# Interface edits in an antibody Fv against ribosomal protein uL23

The binder covered a surface of *Enterococcus faecalis* large ribosomal subunit protein uL23 formed by a short N-terminal helix, the strand following it, the end of another helix and nearby loops. This patch mixed hydrophobic and charged side chains with exposed backbone.

Target sequence: MELLDVIKRPVITEKSMLAMDEKKYTFEVDTRANKTLVKQAVESAFDVKVANVNILNVRPKFKRMGKYAGYTKKRRKAIVTLTEDSKEIQLFEAAE

Starting Fv: VH: EVTLKESGPALVKPTQTLTLTCTFSGFSLDNAFVAVGWIRQPPGKALEWLANIRLDDGKTYNPSLKNRLTISKDTSKNQVVLTMTNMDPVDTATYYCARVVLGVISVWGQGTMVTVSS VL: DIQMTQSPSSLSASVGDRVTITCLASEDISNQLAWYQQKPGKAPKLLIYAGSILYSGVPSRFSGSGSGTDYTLTISSLQPEDFATYYCQQSGGGLLTFGGGTKVEIK

Predicted complex (target, then binder):
């Protein structure tokens, strides 16, 4: 798997926004990505130093919406903690 | 498999507007870090980036050409459209569309040659 | 705007030679640098991104190094298929800028 394709999007919630003050960032990642790939992908994409990666698997859930029914997509999230001496990740456009 | 294919006219007269369409497959703009971009290359000269467009309709343009360029997308058709106004013979080039991830051009189309001549 | 100065503009080399191409950025680009290979009549191909990460399927004789403003592409032992034009490209600030290219020719 190419490192360019590991990180899909930032996960922005009230909880994850507060965690950024502690240099913790949450991303949705490719469902096959392991801790090592996520570390490498984040370090290369943002030029930062990663101390730790925690992987979270979001199970497909059965949902019914009127006459339609099906399972939600399998998702994988990663909580990435940077080292103390690392610069922060700017999750929004760097030009602003 | 990721592919991109450029389409549009091979010949344009000076002052006319060029419209190029990129049709892509094997990926979608559902990743926040993925864009479709346009790059051109005059014969025998260096590559020049033109514009990018992302899923959130975020657009970036080469500042030297910004007033001549418009980029748009139709995600239902997997298409991106570039228009460039007031074409001049110096704009003669091969035009590429490409998959761009965090500013890295991972896959290039085959390119389409556009000649601007009276 | 960030300017990229690529050198040399051309070079002649023999099969087996070690080849070095440099790019200088006008300001720190934080390893946001890619290298591309282009053969005549073909679209460019990605070789290296993030300064030093080898793209899938690229031979290990290609390597990237550098940081800050100074970046280098090295071909450790030039092969016949490596005669091409090479471009660096930075992506800082959401704007993409290419170097002027380096044509690598047979000696």
């Amino acid at each position: 798997m190419e490192l360019l394709d590991v990180i899909k999007r930032p996960v922005i919630t009230e909880k994850s926004m507060l965690a950024m003050d502690e240099k913790k960032y949450t991303f949705e990642v490719d469902t096959r990505a392991n801790k090592t790939l996520v570390k490498q992908a984040v370090e290369s994409a943002f030029d930062v130093k990663v101390a730790n990666v925690n992987i979270l698997n979001v199970r497909p859930k059965f949902k019914r919406m009127g006459k339609y029914a099906g399972y939600t997509k399998k998702r994988r999230k990663a909580i990435v903690t940077l080292t103390e001496d690392s610069k922060e990740i700017q999750l929004f456009e760097a030009a602003e | 498999e990721v592919t991109l294919k450029e389409s549009g006219p091979a010949l344009v007269k000076p002052t006319q507007t060029l419209t190029l369409t990129c049709t892509f497959s094997g990926f979608s703009l559902d990743n926040a870090f993925v864009a479709v971009g346009w790059i051109r290359q005059p014969p025998g000269k260096a590559l020049e980036w033109l514009a990018n467009i992302r899923l959130d309709d975020g657009k970036t343009y080469n500042p030297s050409l910004k007033n001549r360029l418009t980029i748009s997308k139709d995600t239902s058709k997997n298409q991106v459209v570039l228009t460039m106004t007031n074409m001049d013979p110096v704009d003669t080039a091969t035009y590429y569309c490409a998959r761009v991830v965090l500013g890295v051009i991972s896959v290039w189309g085959q390119g389409t040659m556009v000649t601007v001549s009276s | 705007d960030i300017q990229m100065t690529q050198s040399p503009s051309s070079l002649s080399a023999s099969v087996g030679d070690r080849v070095t191409i440099t790019c200088l950025a006008s300001e720190d680009i934080s390893n946001q640098l890619a290298w591309y290979q282009q053969k005549p009549g073909k679209a460019p191909k990605l070789l290296i991104y993030a300064g030093s990460i080898l793209y899938s399927g690229v031979p290990s004789r290609f390597s990237g190094s550098g940081s800050g403003t100074d970046y280098t592409l090295t071909i450790s032992s030039l092969q016949p298929e490596d005669f091409a034009t090479y471009y660096c490209q930075q992506s800082g600030g959401g704007l993409l800028t290419f170097g002027g290219g380096t044509k690598v020719e047979i000696k």

All structures and binding changes described here were computational predictions, not experimental observations. Residues were numbered sequentially along each chain. Binder residues carry the prefix VH or VL, and all others belong to the target. Each variant was made from, and compared with, the best design so far, called the parent sequence.

## 1. VL Y to L at position 49

VL Y49, a framework residue, lay against target E2, L3 and L4 and hydrogen-bonded to E2 and the L3 backbone. The model suggested that changing it to L lowered affinity. No reliable pose emerged, but the shorter, nonpolar leucine could not have supplied those side-chain hydrogen bonds.

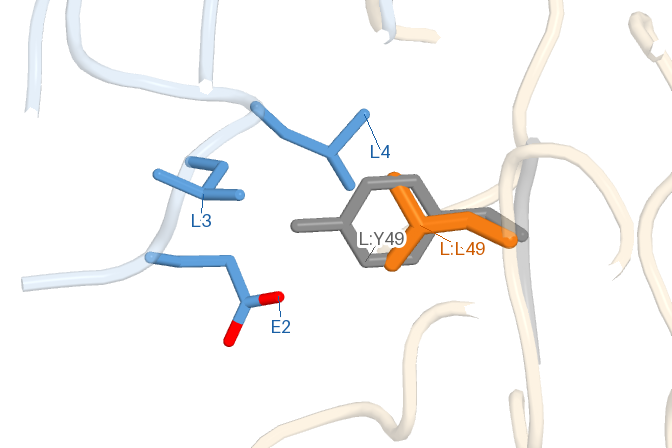
VL Y to L at position 49, overlaid on the parent pose, with the old side chain gray, the new one orange and target E2, L3 and L4 blue. Here and below, any dashes link polar atoms that lie close in one sampled model; the text follows the consensus of the predictions, so the two can differ.

## 2. VL Y to F at position 49

This edit kept the ring that rested on target E2, L3 and L4 but removed its hydroxyl. The interface was predicted to weaken. The variant could not be placed with confidence, although the result implied that a ring alone was insufficient and that the hydroxyl's hydrogen bonds mattered.

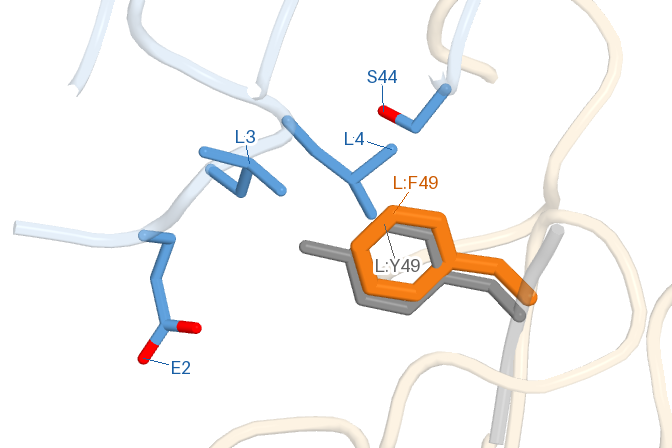
VL Y to F at position 49, with target E2, L3, L4 and S44.

## 3. VH N to Y at position 31 and VL S to V at position 30

VH N31 hydrogen-bonded to the target I7 backbone and touched K8, while VL S30 touched D47 and hydrogen-bonded to K87. The variant's modelled grip loosened. Its pose was uncertain, and the loss of either small polar side chain could have been responsible.

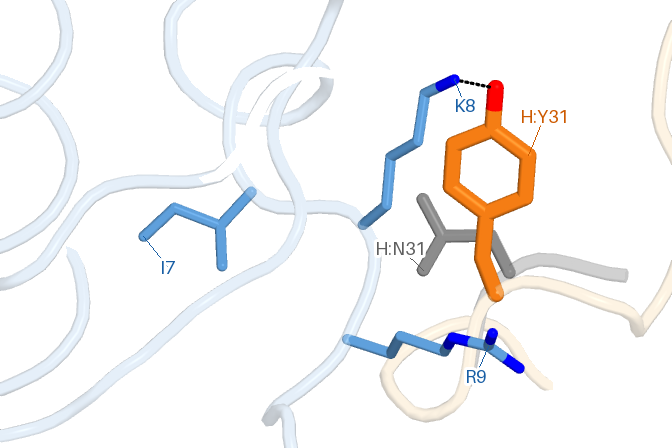
VH N to Y at position 31, with target I7, K8 and R9.

## 4. VH V to T at position 104

VH V104, in CDR-H3, rested on target L4. With T in its place, predicted binding improved, and the variant became the parent sequence. VH T104 only grazed L4, so direct contact did not explain the gain. Threonine resembles valine in shape, and its hydroxyl may have suited a partly exposed position.

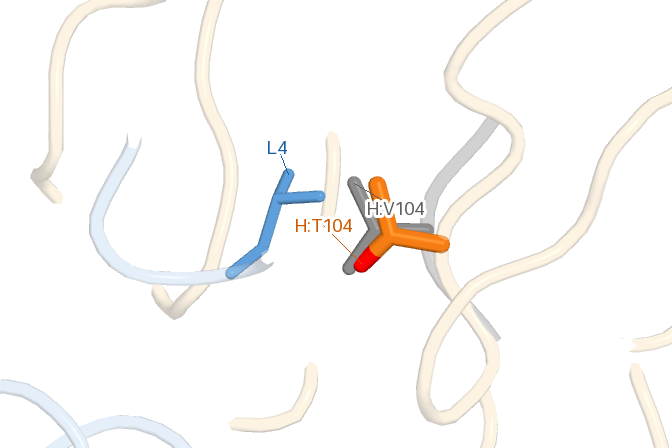
VH V to T at position 104, with target L4.

## 5. VL Y to F at position 55

VL Y55, in CDR-L2, lay against target E2. The model suggested that F left affinity about where it was, and the edit was not kept. VL F55 still met E2, so the hydroxyl appeared dispensable here, unlike that of VL Y49.

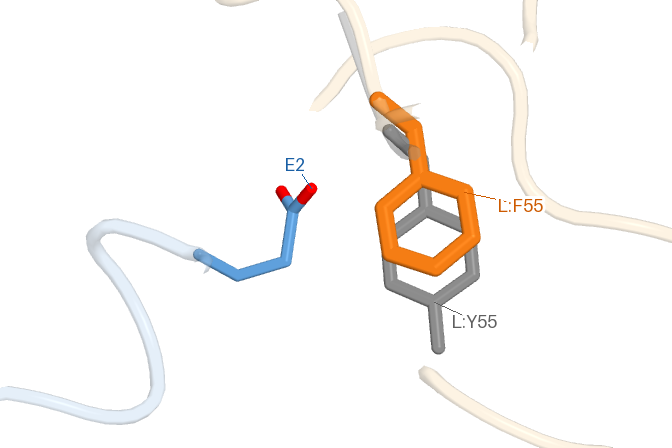
VL Y to F at position 55, with target E2.

## 6. VL Y to H at position 55

The same tyrosine beside target E2 was exchanged for a smaller, more polar ring. The interface was predicted to become much weaker. VL H55 still touched E2, but VL Y49 lost a hydrogen bond that it made to the L4 backbone in this parent sequence. The cost may therefore have been partly indirect.

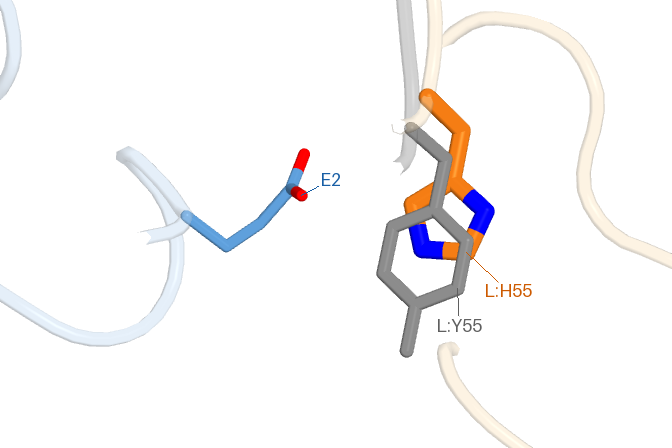
VL Y to H at position 55, with target E2.

## 7. VH N to I at position 31 and VL Y to S at position 55

In this parent sequence, VH N31 touched target K8 without its earlier bond to I7, and VL Y55 lay against E2. The variant's computed grip loosened sharply, and no dependable pose was obtained. Losing the VL ring or the VH amide was each a plausible cause, but their effects could not be separated.

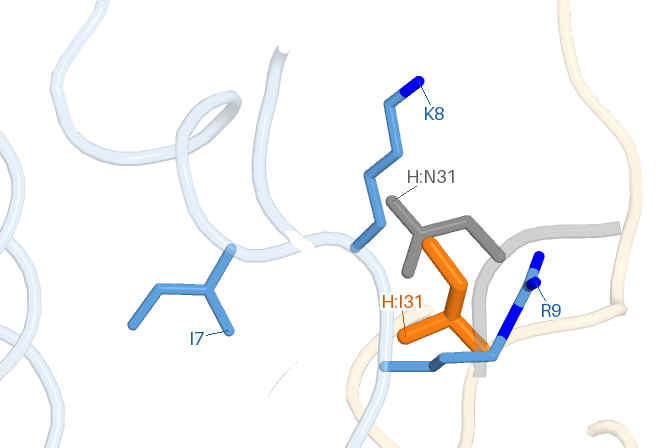
VH N to I at position 31, with target I7, K8 and R9.

## 8. VH V to L at position 101

VH V101, in CDR-H3, sat against target L4. With L in its place, predicted binding worsened greatly, and the binding geometry was unresolved. Because leucine is also hydrophobic, its greater length or different branching probably fitted poorly.

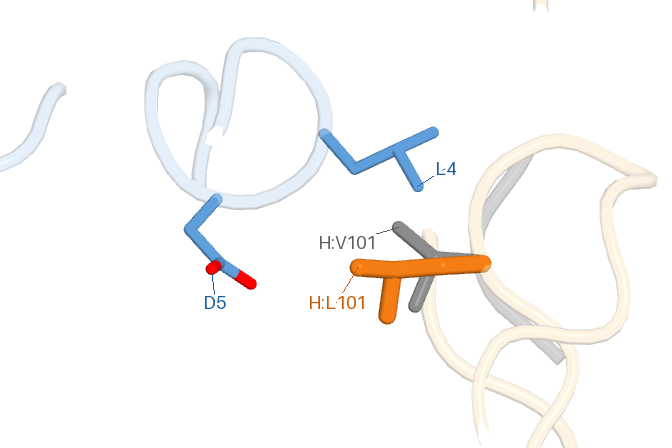
VH V to L at position 101, with target L4 and D5.

## 9. VL Q to K at position 32

VL Q32, in CDR-L1, made only marginal contact with target A45. The model suggested that K raised affinity, and the edit was carried forward. VL K32 hydrogen-bonded to the A45 backbone, and VH N31 regained its bond to the I7 backbone. A45 lay near the C-terminal end of a helix, where free carbonyls probably suited a long, positively charged donor.

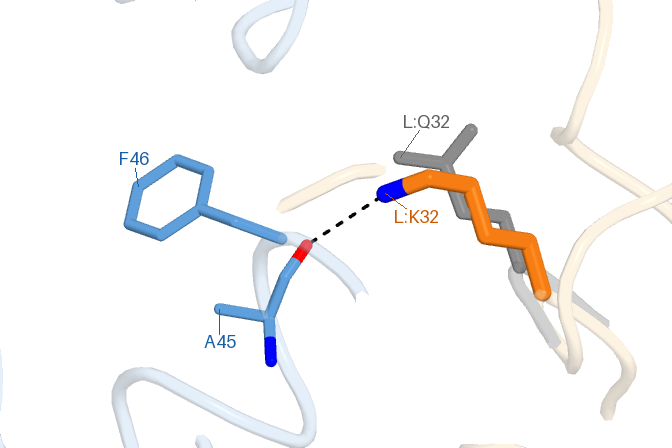
VL Q to K at position 32, with target A45 and F46.

## 10. VL Y to G at position 49 and VL L to Y at position 96

VL Y49 held target E2, L3 and L4 through packing and hydrogen bonds, whereas VL L96, in CDR-L3, had no consistent target contact. Under these edits, the interface was predicted to weaken greatly, and no trustworthy pose remained. Removal of the VL Y49 side chain was a likely cause given variants 1 and 2, although VL Y96 may have contributed.

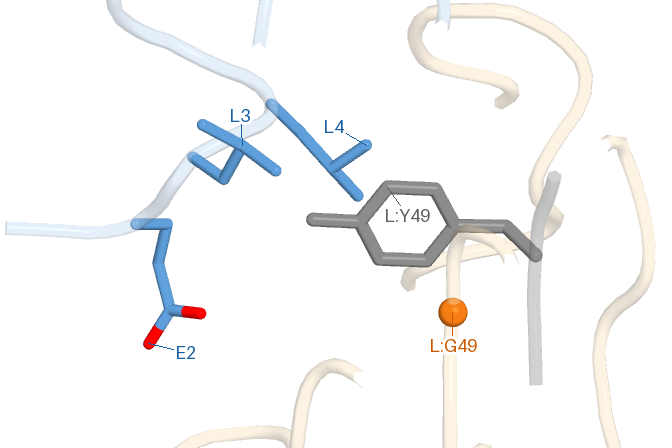
VL Y to G at position 49, with target E2, L3 and L4.

## 11. VH R to G at position 54

VH R54, in CDR-H2, had formed a salt bridge with target E93 in the starting design and now rested on A95. The variant's predicted grip loosened. VH G54 made no lasting target contact. Arginine's reach and positive charge may have suited the target's acidic C-terminal tail.

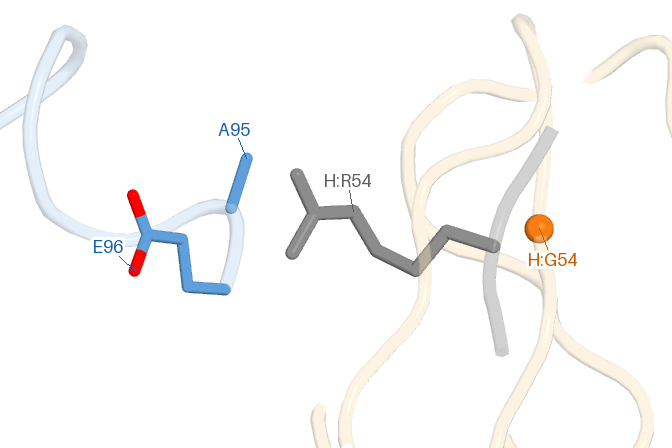
VH R to G at position 54, with target A95 and E96.

## 12. VH R to H at position 54 and VH V to Y at position 100

VH R54 touched target A95, while VH V100 had no stable contact with the target. With both replaced, predicted binding worsened greatly. Neither new residue engaged the target consistently. The lost tail contact may have been compounded by a bulky tyrosine disturbing CDR-H3, but neither edit was tested alone.

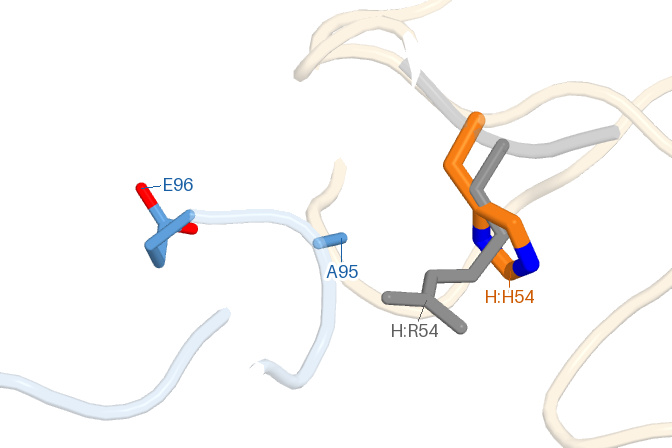
VH R to H at position 54, with target A95 and E96.

## 13. VH L to H at position 102 and VL Y to F at position 55

VH L102 lay against target A45, and VL Y55 against E2. The model suggested that the pair of edits raised affinity, and both entered the parent sequence. VH H102 and VL F55 kept the same partners, leaving the gain unexplained by contacts. The VL edit alone had been neutral in variant 5, which pointed tentatively to the histidine, although that comparison used an earlier parent sequence.

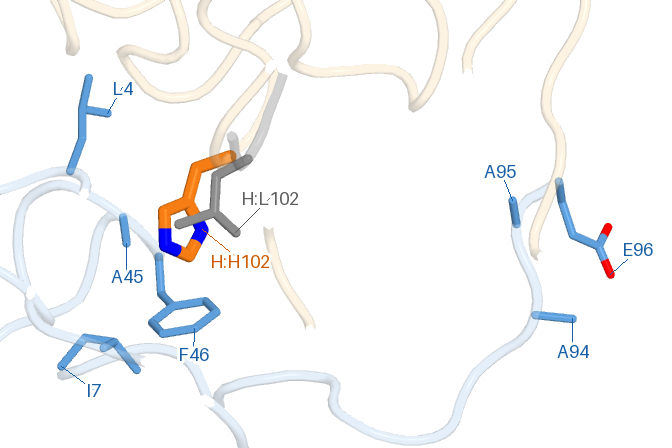
VH L to H at position 102, with target L4, I7, A45, F46 and A94 to E96.

## 14. VL L to K at position 54 and VL S to H at position 56

VL L54 brushed target E2, and VL S56 hydrogen-bonded to E2 through its backbone and side chain. The interface was predicted to become neither stronger nor weaker, so the parent sequence stood. VL K54 remained peripheral, and VL H56 kept only the backbone bond. The serine hydroxyl seemed to add little, unless the lysine offset its loss.

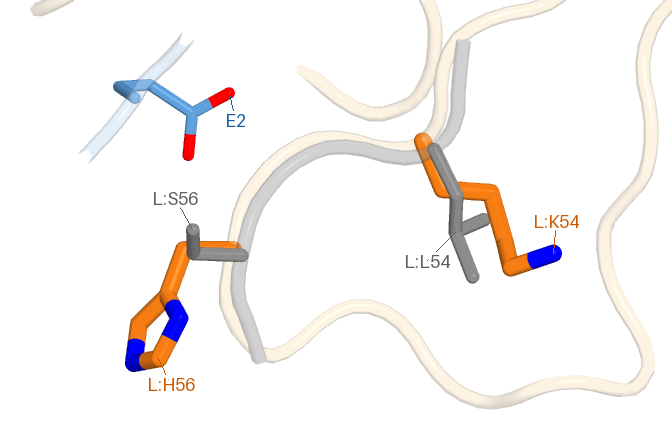
VL S to H at position 56 and VL L to K at position 54, with target E2.

## 15. VH S to I at position 106

VH S106, in CDR-H3, scarcely reached target L4. The variant's modelled grip loosened markedly. VH I106 also scarcely reached L4, while VH H102 gained contact with it. These contacts did not account for the loss, which might have reflected a larger, branched side chain reshaping the loop.

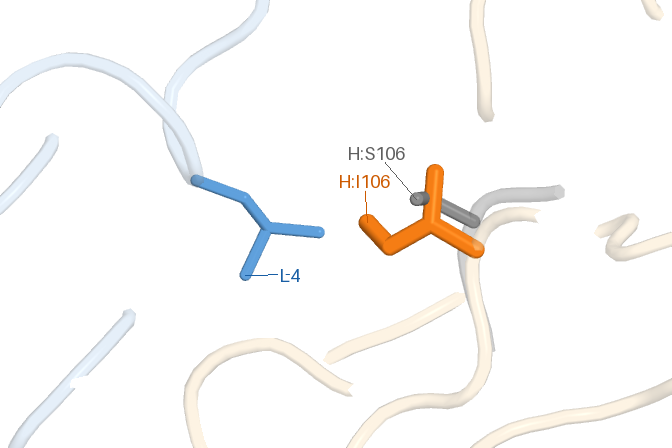
VH S to I at position 106, with target L4.

## 16. VH L to E at position 55 and VL F to H at position 55

VH L55 had no persistent target contact, and VL F55 lay against target E2. With both edited, predicted binding held steady, and neither edit was retained. VH E55 formed a salt bridge with R9, VL H55 touched and hydrogen-bonded to E2, and VH R54 gained a bond to the A95 backbone. These additions may have offset a histidine penalty like that in variant 6, or barely repaid the cost of removing water from polar groups.

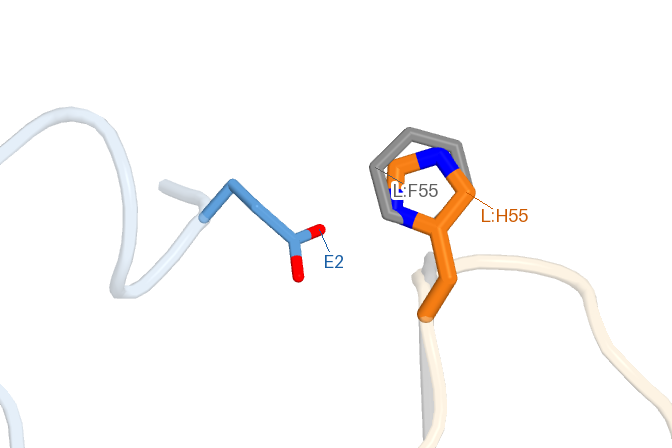
VL F to H at position 55, with target E2.

## 17. VH D to E at position 30

VH D30, in CDR-H1, hydrogen-bonded through its backbone to target R9. The model suggested that E left affinity essentially unchanged, and the parent sequence was kept. VH E30 made the same bond, which presumably did not depend on side-chain length.

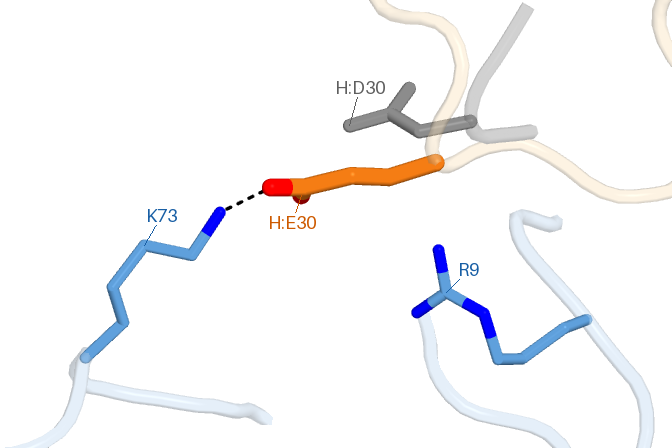
VH D to E at position 30, with target R9 and K73.

## 18. VH N to W at position 31 and VH V to M at position 101

VH N31 hydrogen-bonded to the target I7 backbone and touched K8, while VH V101 met L4. Under these edits, the interface was predicted to become much weaker. VH W31 lay against D5 and K8 without the I7 bond, VH M101 still met L4, and VH F33 lost contact with K8. Either larger residue could have disturbed a close fit, consistent with earlier variants at these positions.

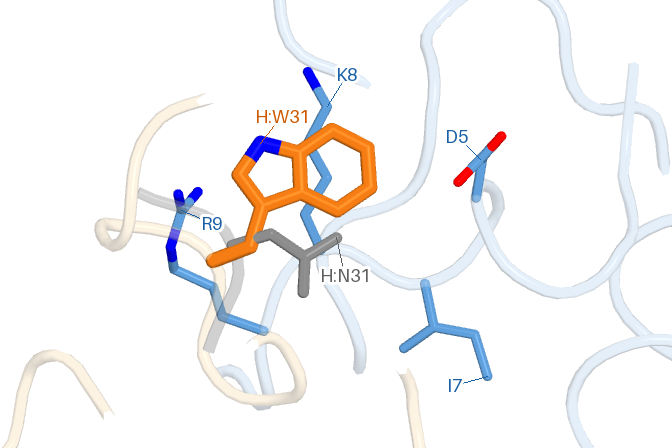
VH N to W at position 31, with target D5, I7, K8 and R9.

## The final design and what the target favored

Variant 13 was the best design overall, with predicted binding far better than that of the starting Fv. It carried V to T at position 104 and L to H at position 102 in VH, and Q to K at position 32 and Y to F at position 55 in VL.

Final Fv: VH: EVTLKESGPALVKPTQTLTLTCTFSGFSLDNAFVAVGWIRQPPGKALEWLANIRLDDGKTYNPSLKNRLTISKDTSKNQVVLTMTNMDPVDTATYYCARVVHGTISVWGQGTMVTVSS VL: DIQMTQSPSSLSASVGDRVTITCLASEDISNKLAWYQQKPGKAPKLLIYAGSILFSGVPSRFSGSGSGTDYTLTISSLQPEDFATYYCQQSGGGLLTFGGGTKVEIK

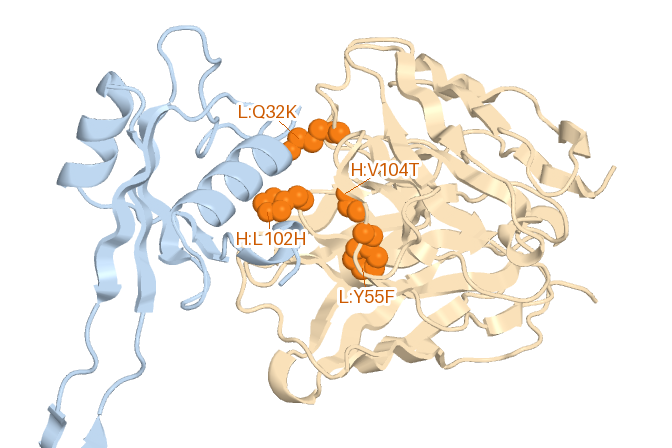
The final complex, with the target pale blue, the binder pale orange and side chains that differ from the start as orange spheres.

At the target's N-terminus, the predictions favored tyrosine at VL 49, with its ring for packing and its hydroxyl for hydrogen bonding, and either tyrosine or phenylalanine at VL 55 against E2. Around target L4, they favored compact CDR-H3 residues: VH V101, VH S106 and VH T104, which rested on L4 in the final model. Near target A45, they favored a lysine at VL 32 that reached the backbone and, less certainly, histidine at VH 102.

Along target I7 to P10, the preferred design combined backbone hydrogen bonds from VH D30 and VH A32 with the small amide of VH N31 and the ring of VH F33. Arginine was favored at VH 54, near the acidic tail. The salt bridge from VH R99 to target D5, and the hydrogen bonds from VL S30 to K87 and VL N31 to D47, were present at both start and finish but were never tested individually.

The predictions argued against replacing VL Y49, shortening VH R54, or enlarging VH V101 or VH S106. Histidine at VL 55 was costly on its own, and bulky or hydrophobic replacements for VH N31 fared poorly, though always alongside another edit. Extra contacts did not by themselves improve predicted binding. The favored edits kept side-chain size similar and adjusted polarity or charge within the existing fit.